How does a protein get a grip on a surface where helix gives way to loop, and where acidic side chains, histidines, exposed backbone and a little hydrocarbon all lie close together? Polar groups there are already well served by water, so a binder has to offer them something at least as good. That is the problem posed by our target, a Dps DNA-binding ferritin-like protein from an uncultured Caudovirales phage, and our binder is a nanobody. Every structure and binding effect we discuss is computed, and none is measured.

The target sequence is MTTVEALQQIFRDNFVAYFRSHVAHVNIVGRNFASDHKLLQKTYEDLQSQIDTLGELLRTLKEYMPCDIQEVLTLSHLETDAIEGTSTELIELVTEDLEHLVAEHRELIGIAEEEGEQQIANYAQDRVLALEKHIWMQRATLEE

The starting nanobody is EVQLVESGGGLVQAGGSLRLSCVASGIDISDDALAWYRQPPGNERDWVATINDGNTKYADSVKGRFTVSRDNAKNTLYLQMNSLEPEDTATYYCWDYDDDIWGQGTLVTVSS

Predicted structure:
């Protein structure tokens, strides 16, 4: 797997995770609504902001941002079926998406370092820290 | 020459099973993102299943009934189709995303 291929896959999965977390944020209900709603807002805003960043990183490598939305959906590692359920189920689904993104970014660190793309490895390291903070907050919420 | 060739289609009664094969020649598909699509008569081509980086994913209409797999030694993509329904009637195509190559298709007809 090349740095470009890893970034393309992260773009697809980040895009799907963004949408799923945004839906969860809007649709969540329950006695913890206010805190769950805010927690998921921070998550979707972070993932949303990475769409441009990932697309532009690909441009610096002389590639184009993935431009076929059906291919983004079909090649994503994440499920693209309806995201729905209880507040606990919604947060669990979003947390699992984030855990997958962490694994992909950790793999990207190794790939990018091996290919001499140190700035991309640094980006991936920063993303791991940000994503792990979201995961920690969400896992703590799930524990009650 | 570079091509993908589907086989294994045919007429089957509802509830039956078929296994489709897609054999690649002129290219190595071992690490490629591969997919199955289908085109029902008079309709658009629809996504069925993907195998990408060892991850498999399915359209909702086929989950639990269809299984995509590959055999790298045979340079072949498979689609195992179980519990077939008349709605599964279509021409089935394999697609290699990395090389952007489509097969010619194999017709599956499921009788009620």
């Amino acid at each position: 797997m090349t740095t470009v291929e890893a970034l393309q896959q992260i773009f697809r999965d980040n895009f799907v995770a963004y949408f799923r977390s945004h839906v969860a944020h809007v649709n969540i209900v329950g006695r913890n609504f206010a805190s769950d709603h805010k927690l998921l807002q921070k998550t979707y805003e972070d993932l949303q902001s990475q769409i441009d960043t990932l697309g532009e990183l690909l441009r610096t490598l002389k590639e184009y941002m993935p431009c076929d939305i059906q291919e983004v959906l079909t090649l994503s590692h994440l499920e693209t079926d309806a995201i729905e359920g209880t507040s606990t189920e919604l947060i669990e689904l979003v947390t699992e998406d984030l855990e997958h993104l962490v694994a992909e970014h950790r793999e990207l660190i190794g790939i990018a370092e091996e290919e001499g793309e140190q700035q991309i490895a640094n980006y991936a390291q920063d993303r791991v820290l940000a994503l792990e903070k979201h995961i920690w907050m969400q896992r703590a919420t799930l524990e009650e | 020459e570079v091509q993908l060739v589907e086989s294994g289609g045919g007429l089957v009664q509802a509830g039956g099973s078929l296994r489709l094969s897609c054999v690649a020649s002129g290219i190595d598909i071992s690490d490629d993102a591969l997919a199955w699509y289908r085109q029902p008569p008079g309709n658009e081509r629809d996504w069925v299943a993907t195998i990408n980086d060892g991850n498999t994913k399915y359209a909702d209409s086929v989950k639990g009934r269809f299984t995509v797999s590959r055999d790298n030694a045979k340079n072949t993509l498979y689609l195992q189709m179980n519990s077939l329904e008349p709605e599964d009637t279509a021409t089935y195509y394999c697609w290699d995303y990395d090389d952007d190559i489509w097969g010619q298709g194999t017709l599956v007809t499921v009788s009620s």

Residues are numbered sequentially along each chain, without an antibody numbering scheme. In the starting model, the binder's CDR2 residues T50, N52, D53, N55 and K57 meet the target from L73 to L78, with N52 also reaching target Q9. From CDR3, W95 and Y97 lie against target E71, and Y97 also meets target L75 and R12. In the framework, W47 rests on target T74, and K63 forms salt bridges with target E79 and D81. Binder D60 and D98 sit near like charges, target D81 and E5 respectively.

Each trial is built on, and compared with, the best design so far, which we call the parent sequence.

We begin with K57P+Y97G. Should the binder carry this pair, its predicted affinity falls sharply, and no reliable pose emerges. In the parent, K57 hydrogen-bonds to the backbone of target L73, S76 and L78, while Y97 covers target E71 and L75 and hydrogen-bonds to R12. Proline has no amino group to offer that backbone, and glycine has no side chain at all. Either loss could be responsible.

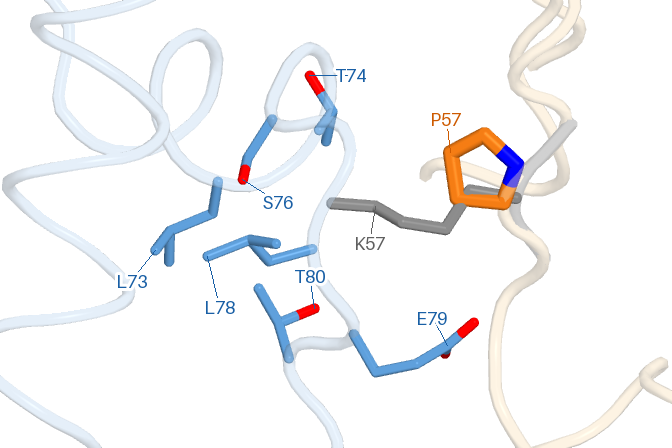
Binder K57P, laid onto the parent's pose, near target L73, T74, S76 and L78, with the old side chain gray, the new one orange and target residues blue. Only one of the repeated predictions is pictured each time, with dashes for its possible hydrogen bonds; the discussion ignores those that don't recur across predictions.

In the second trial, the T50D+N55H change greatly decreases modelled affinity, again without a trustworthy pose. Binder T50 had hydrogen-bonded to the backbone of target T74, and N55 had leaned on target H77. A carboxylate pressed against the target may be costly to strip of water, but we cannot separate that from the effect of the histidine.

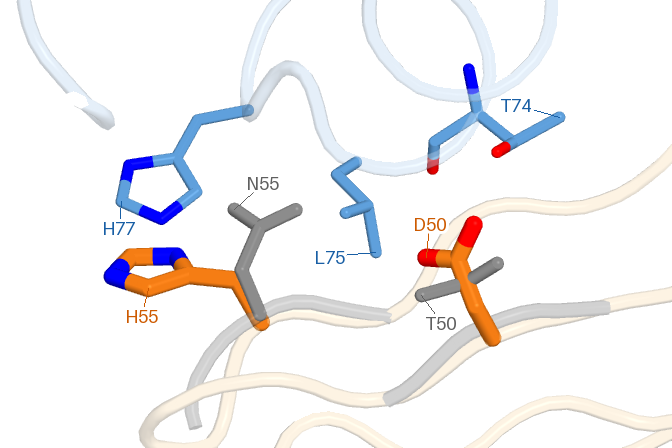
Binder T50D+N55H, laid onto the parent's pose, beside target T74, L75 and H77.

After D53Q+Y97F, the binder is expected to bind about as before. Glutamine takes over the aspartate's hydrogen bond and close contact with target H77. Phenylalanine stays against target E71 and L75 but, lacking the hydroxyl, gives up the bond to R12. Elsewhere, binder Y37 gains a hydrogen bond to target T74. With no net gain, the parent sequence stays.

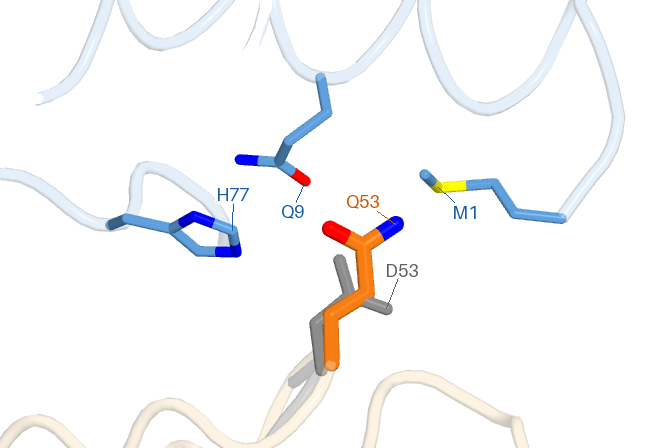
Binder D53Q with target M1, Q9 and H77.

Next, the D53G+N55D variant is set against the parent, and its predicted binding is judged far worse. Both original binder side chains touched target H77. Glycine removes one and loosens the CDR2 backbone, while aspartate puts a charge on the other. These are plausible costs, although the variant gives no dependable pose in which to check them.

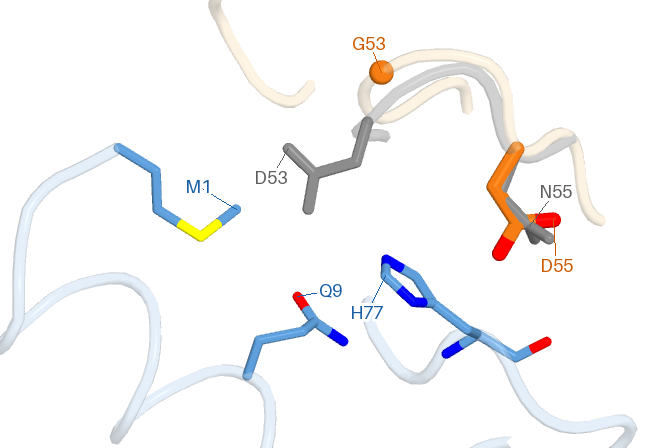
Binder D53G+N55D, laid onto the parent's pose, near target M1, Q9 and H77.

In the fifth trial, D53Q alone makes computed binding much weaker, and the binder cannot be placed with confidence. Yet alongside Y97F, this same glutamine kept the aspartate's contacts with target H77. The contacts do not explain the difference, so we should treat its earlier tolerance with caution.

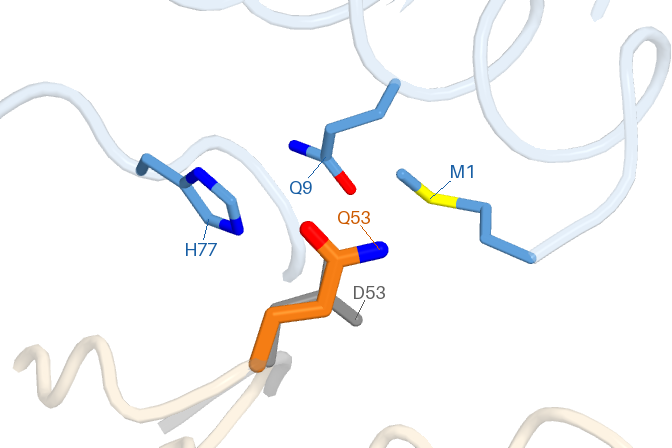
Binder D53Q beside target M1, Q9 and H77.

Predicted binding under Y97F alone is essentially preserved. The binder's ring still lies across target E71 and L75, and the hydrogen bond to target R12 disappears. We can infer that the hydroxyl adds little, perhaps because water serves the arginine equally well. The starting design remains the parent sequence.

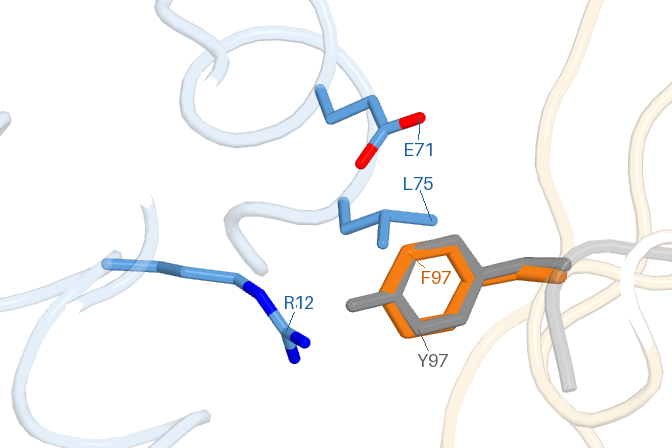
Binder Y97F with target R12, E71 and L75.

Should the binder carry N55S+K57G, its expected affinity drops steeply, and no convincing pose is found. Serine offers target H77 less surface than asparagine did, and glycine removes the lysine that reached the backbone of target L73, S76 and L78. A lysine's ammonium group suits exposed carbonyl oxygens, so its loss is a natural suspect, though the serine may contribute.

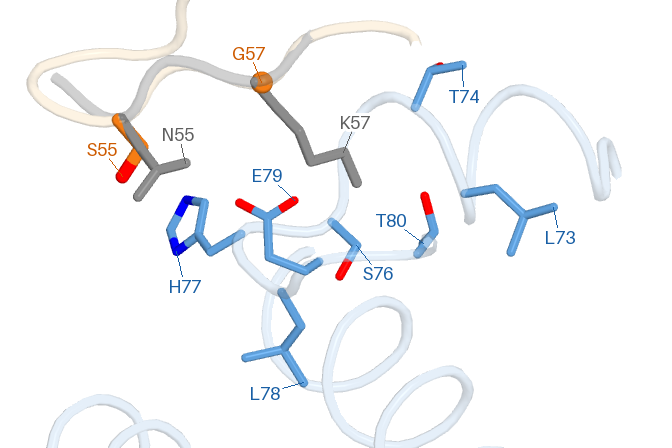
Binder N55S+K57G, laid onto the parent's pose, along target L73, T74, S76, H77 and L78.

In the eighth trial, the N55Y+Y97F change increases modelled affinity. Where binder N55 touched only target H77, tyrosine lies against H77 and extends to target H100, with which it also forms a hydrogen bond. A broad aromatic ring is a good partner for histidine rings. Binder F97 keeps the contacts with target E71 and L75, without the bond to R12. Since Y97F alone was neutral, the tyrosine is the likelier source of the gain, although it is not tested by itself. Both substitutions enter the parent sequence.

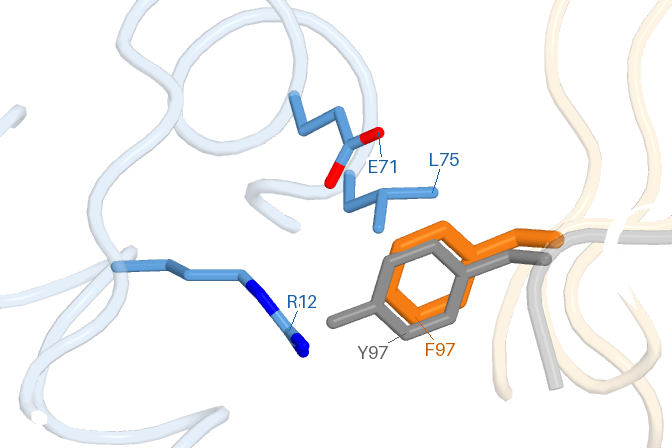
Binder Y97F among target R12, E71 and L75.

After N52S, the binder is predicted to bind far more loosely than this new parent. Asparagine had hydrogen-bonded to target Q9 and to the backbone of target L75, bridging separate parts of the chain. Serine only grazes target Q9 and H77. It is still polar, but it apparently lacks the reach and the arrangement of donor and acceptor that the amide provides.

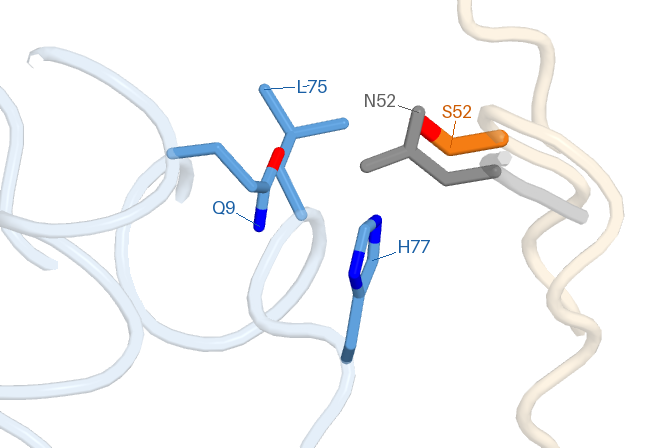
Binder N52S near target Q9, L75 and H77.

The F97I variant is compared with the parent, and its computed binding comes out worse. Isoleucine still touches target L75 but loses E71, and a branched side chain probably cannot cover the same patch as a flat ring. The effect spreads into the binder's CDR2, where N52 now nestles against target L75 and T50 loses its hydrogen bond to the T74 backbone.

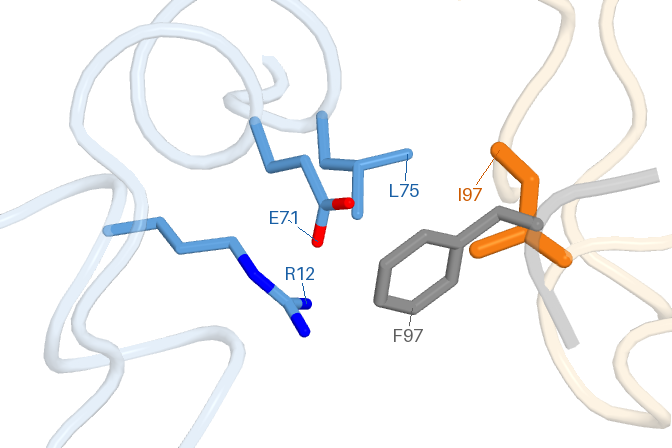
Binder F97I with target R12, E71 and L75.

N52Y+D53H makes predicted binding much weaker, leaving no credible pose. It replaces the binder's link to target Q9 and the L75 backbone, together with the aspartate that bonded to target H77. Adjacent rings may be hard to fit where short polar side chains sat, but this trial cannot apportion the loss between them.

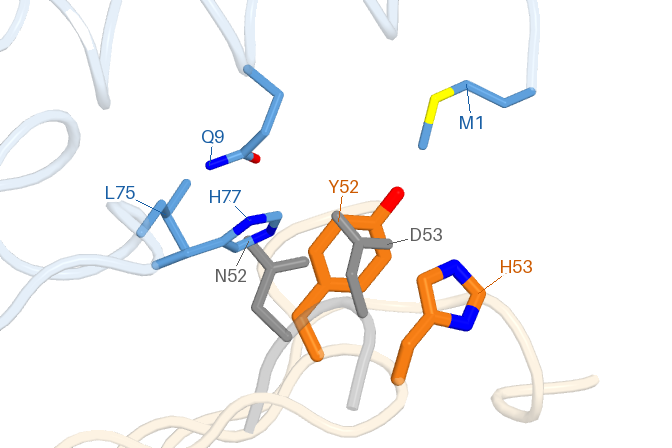
Binder N52Y+D53H, laid onto the parent's pose, near target Q9, L75 and H77.

Modelled binding under T50V is improved. Valine has nearly the shape of threonine, with a methyl in place of the hydroxyl, and it trades the hydrogen bond to the target T74 backbone for a snug contact with that residue. Binder K57 gains a hydrogen bond to the same backbone, while binder W95 loses touch with target E71. A reasonable reading is that position 50 suits a compact nonpolar group, with the lysine meeting the backbone's polar needs. T50V joins the parent sequence.

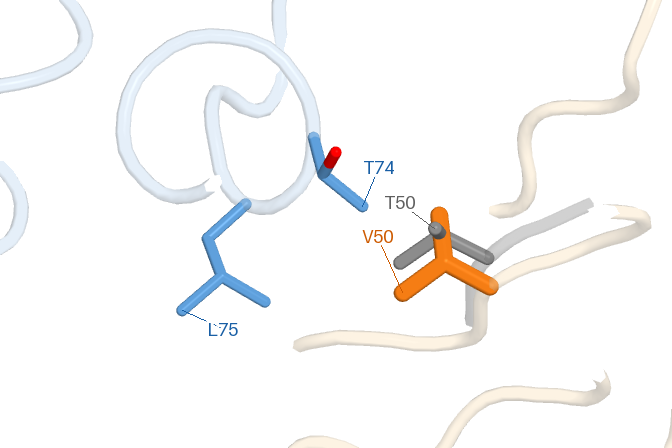
Binder T50V beside target T74 and L75.

Should the binder carry D53Q+K57N, its predicted affinity falls a long way, and its placement becomes uncertain. In the current parent, K57 bonds to the backbone of target L73, T74, S76 and L78 and lies along T74 and E79. Asparagine is shorter and uncharged, so it is unlikely to do that job. However, D53Q, which alters the contact with target H77, has already been damaging alone, so we cannot single out the lysine's loss.

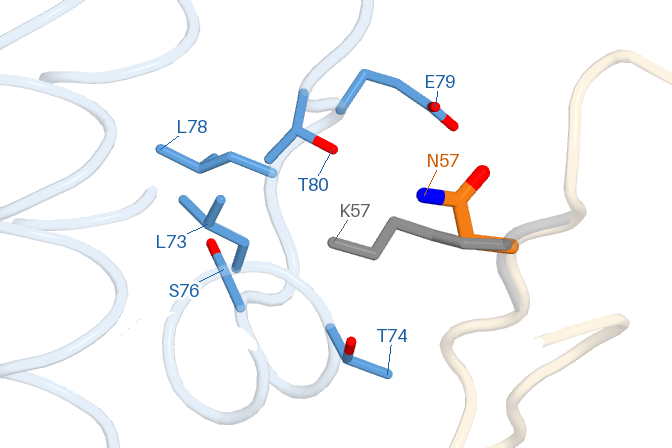
Binder K57N, laid onto the parent's pose, by target L73, T74, S76, L78 and E79.

Within the binder, the V50H change greatly decreases computed affinity, and no reliable pose remains. Valine sat closely against target T74, and histidine is both larger and more polar. Taken with the threonine and the aspartate-containing variant, this suggests a tight space that prefers a small, uncharged occupant.

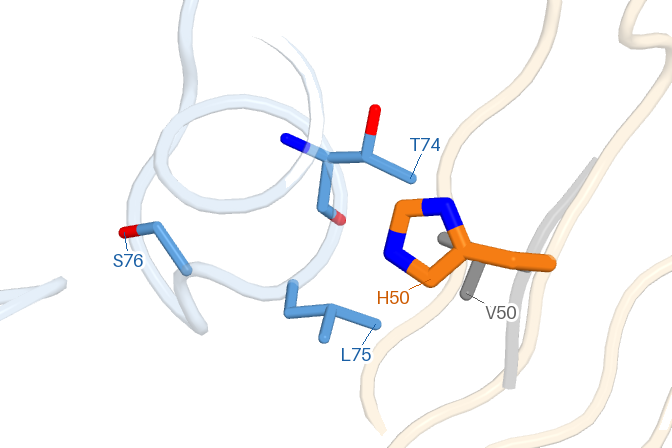
Binder V50H, laid onto the parent's pose, next to target T74, L75 and S76.

After Y55R+F97L, the binder is expected to bind much more loosely. Arginine keeps contact with target H77 and hydrogen-bonds to H100, but no longer lies against H100 as the tyrosine does. Leucine, like isoleucine, holds target L75 and loses E71. Binder D60 comes near the like charge of target D81, while binder D98 moves away from target E5. Either lost ring could matter, and a hydrogen bond to H100 is evidently not enough to rescue the pair.

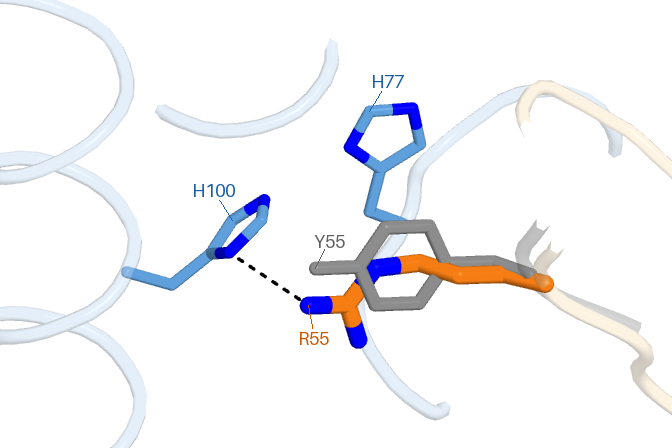
Binder Y55R with target H77 and H100.

The Y55K+F97E variant is weighed against the parent, and its modelled binding is judged far worse. Lysine touches target H77 but loses H100. Glutamate keeps contact with target L75 and forms a salt bridge with R12, yet it also brings negative charge close to target E71. Binder D60 again approaches target D81, and binder W95 regains E71. The salt bridge seems too little to offset the repulsion and lost aromatic surface, though the substitutions' effects cannot be separated.

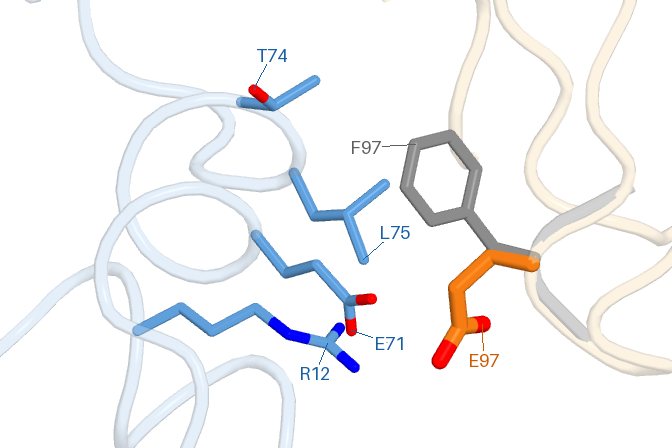
Binder F97E among target R12, E71, T74 and L75.

N52Y alone makes predicted binding much weaker, with no dependable pose. Tyrosine is probably too bulky to reproduce the asparagine's hydrogen bonds to target Q9 and the L75 backbone. Since the smaller serine also fares badly, the position appears to need the amide's particular size and geometry.

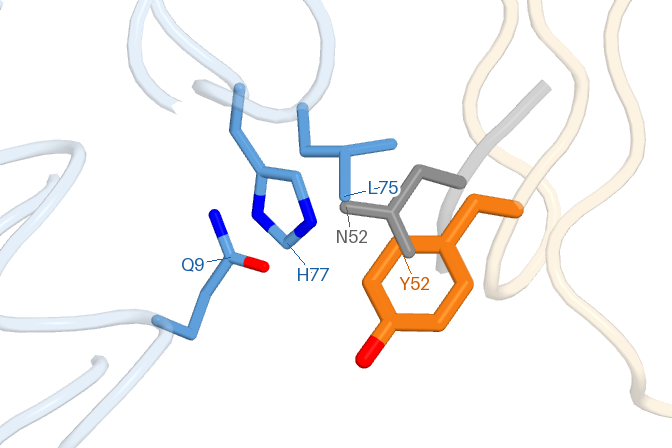
Binder N52Y, laid onto the parent's pose, near target Q9, L75 and H77.

The best design overall therefore carries T50V+N55Y+Y97F. Its predicted binding is far better than that of the starting nanobody, and its modelled interface is moderately confident. In that model, binder Y55 rests against target H77 and H100 without the hydrogen bond seen earlier, and the salt bridges from binder K63 are absent.

Its sequence is EVQLVESGGGLVQAGGSLRLSCVASGIDISDDALAWYRQPPGNERDWVAVINDGYTKYADSVKGRFTVSRDNAKNTLYLQMNSLEPEDTATYYCWDFDDDIWGQGTLVTVSS

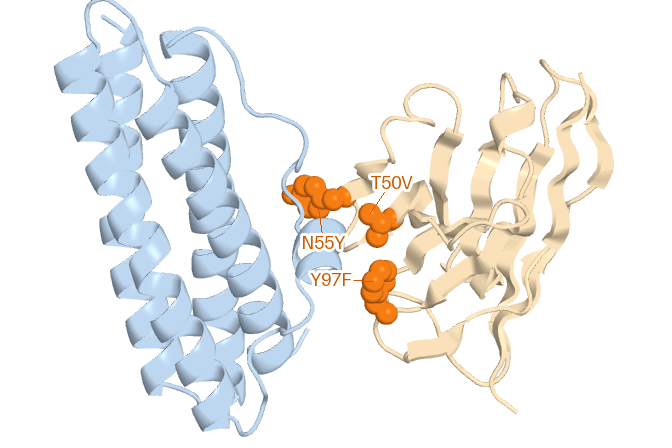
The whole final complex, with the target pale blue, the binder pale orange and the side chains that differ from the start as orange spheres.

So what does this target want from a binder? The predictions favor a polar core in CDR2, with asparagine at 52 linking target Q9 to the L75 backbone, and aspartate at 53 as the safest partner for target H77. They also favor keeping lysine at 57 against the backbone of the target's L73 to L78 stretch, although that position is only ever changed in combination. Around this core, they favor close-fitting surfaces: valine at 50 alongside W47 on target T74, tyrosine at 55 across target H77 and H100, and an aromatic ring at 97 over target E71 and L75, with its hydroxyl optional.

The predictions disfavor bulk at 50, a shorter or bulkier side chain at 52, and an aliphatic replacement for the ring at 97. Variants that put a charge at 50, 55 or 97 also fare poorly, though always with a second substitution present. At this site, the models favor side chains that fit the surface closely, and an added hydrogen bond or salt bridge does not appear to make up for losing that fit.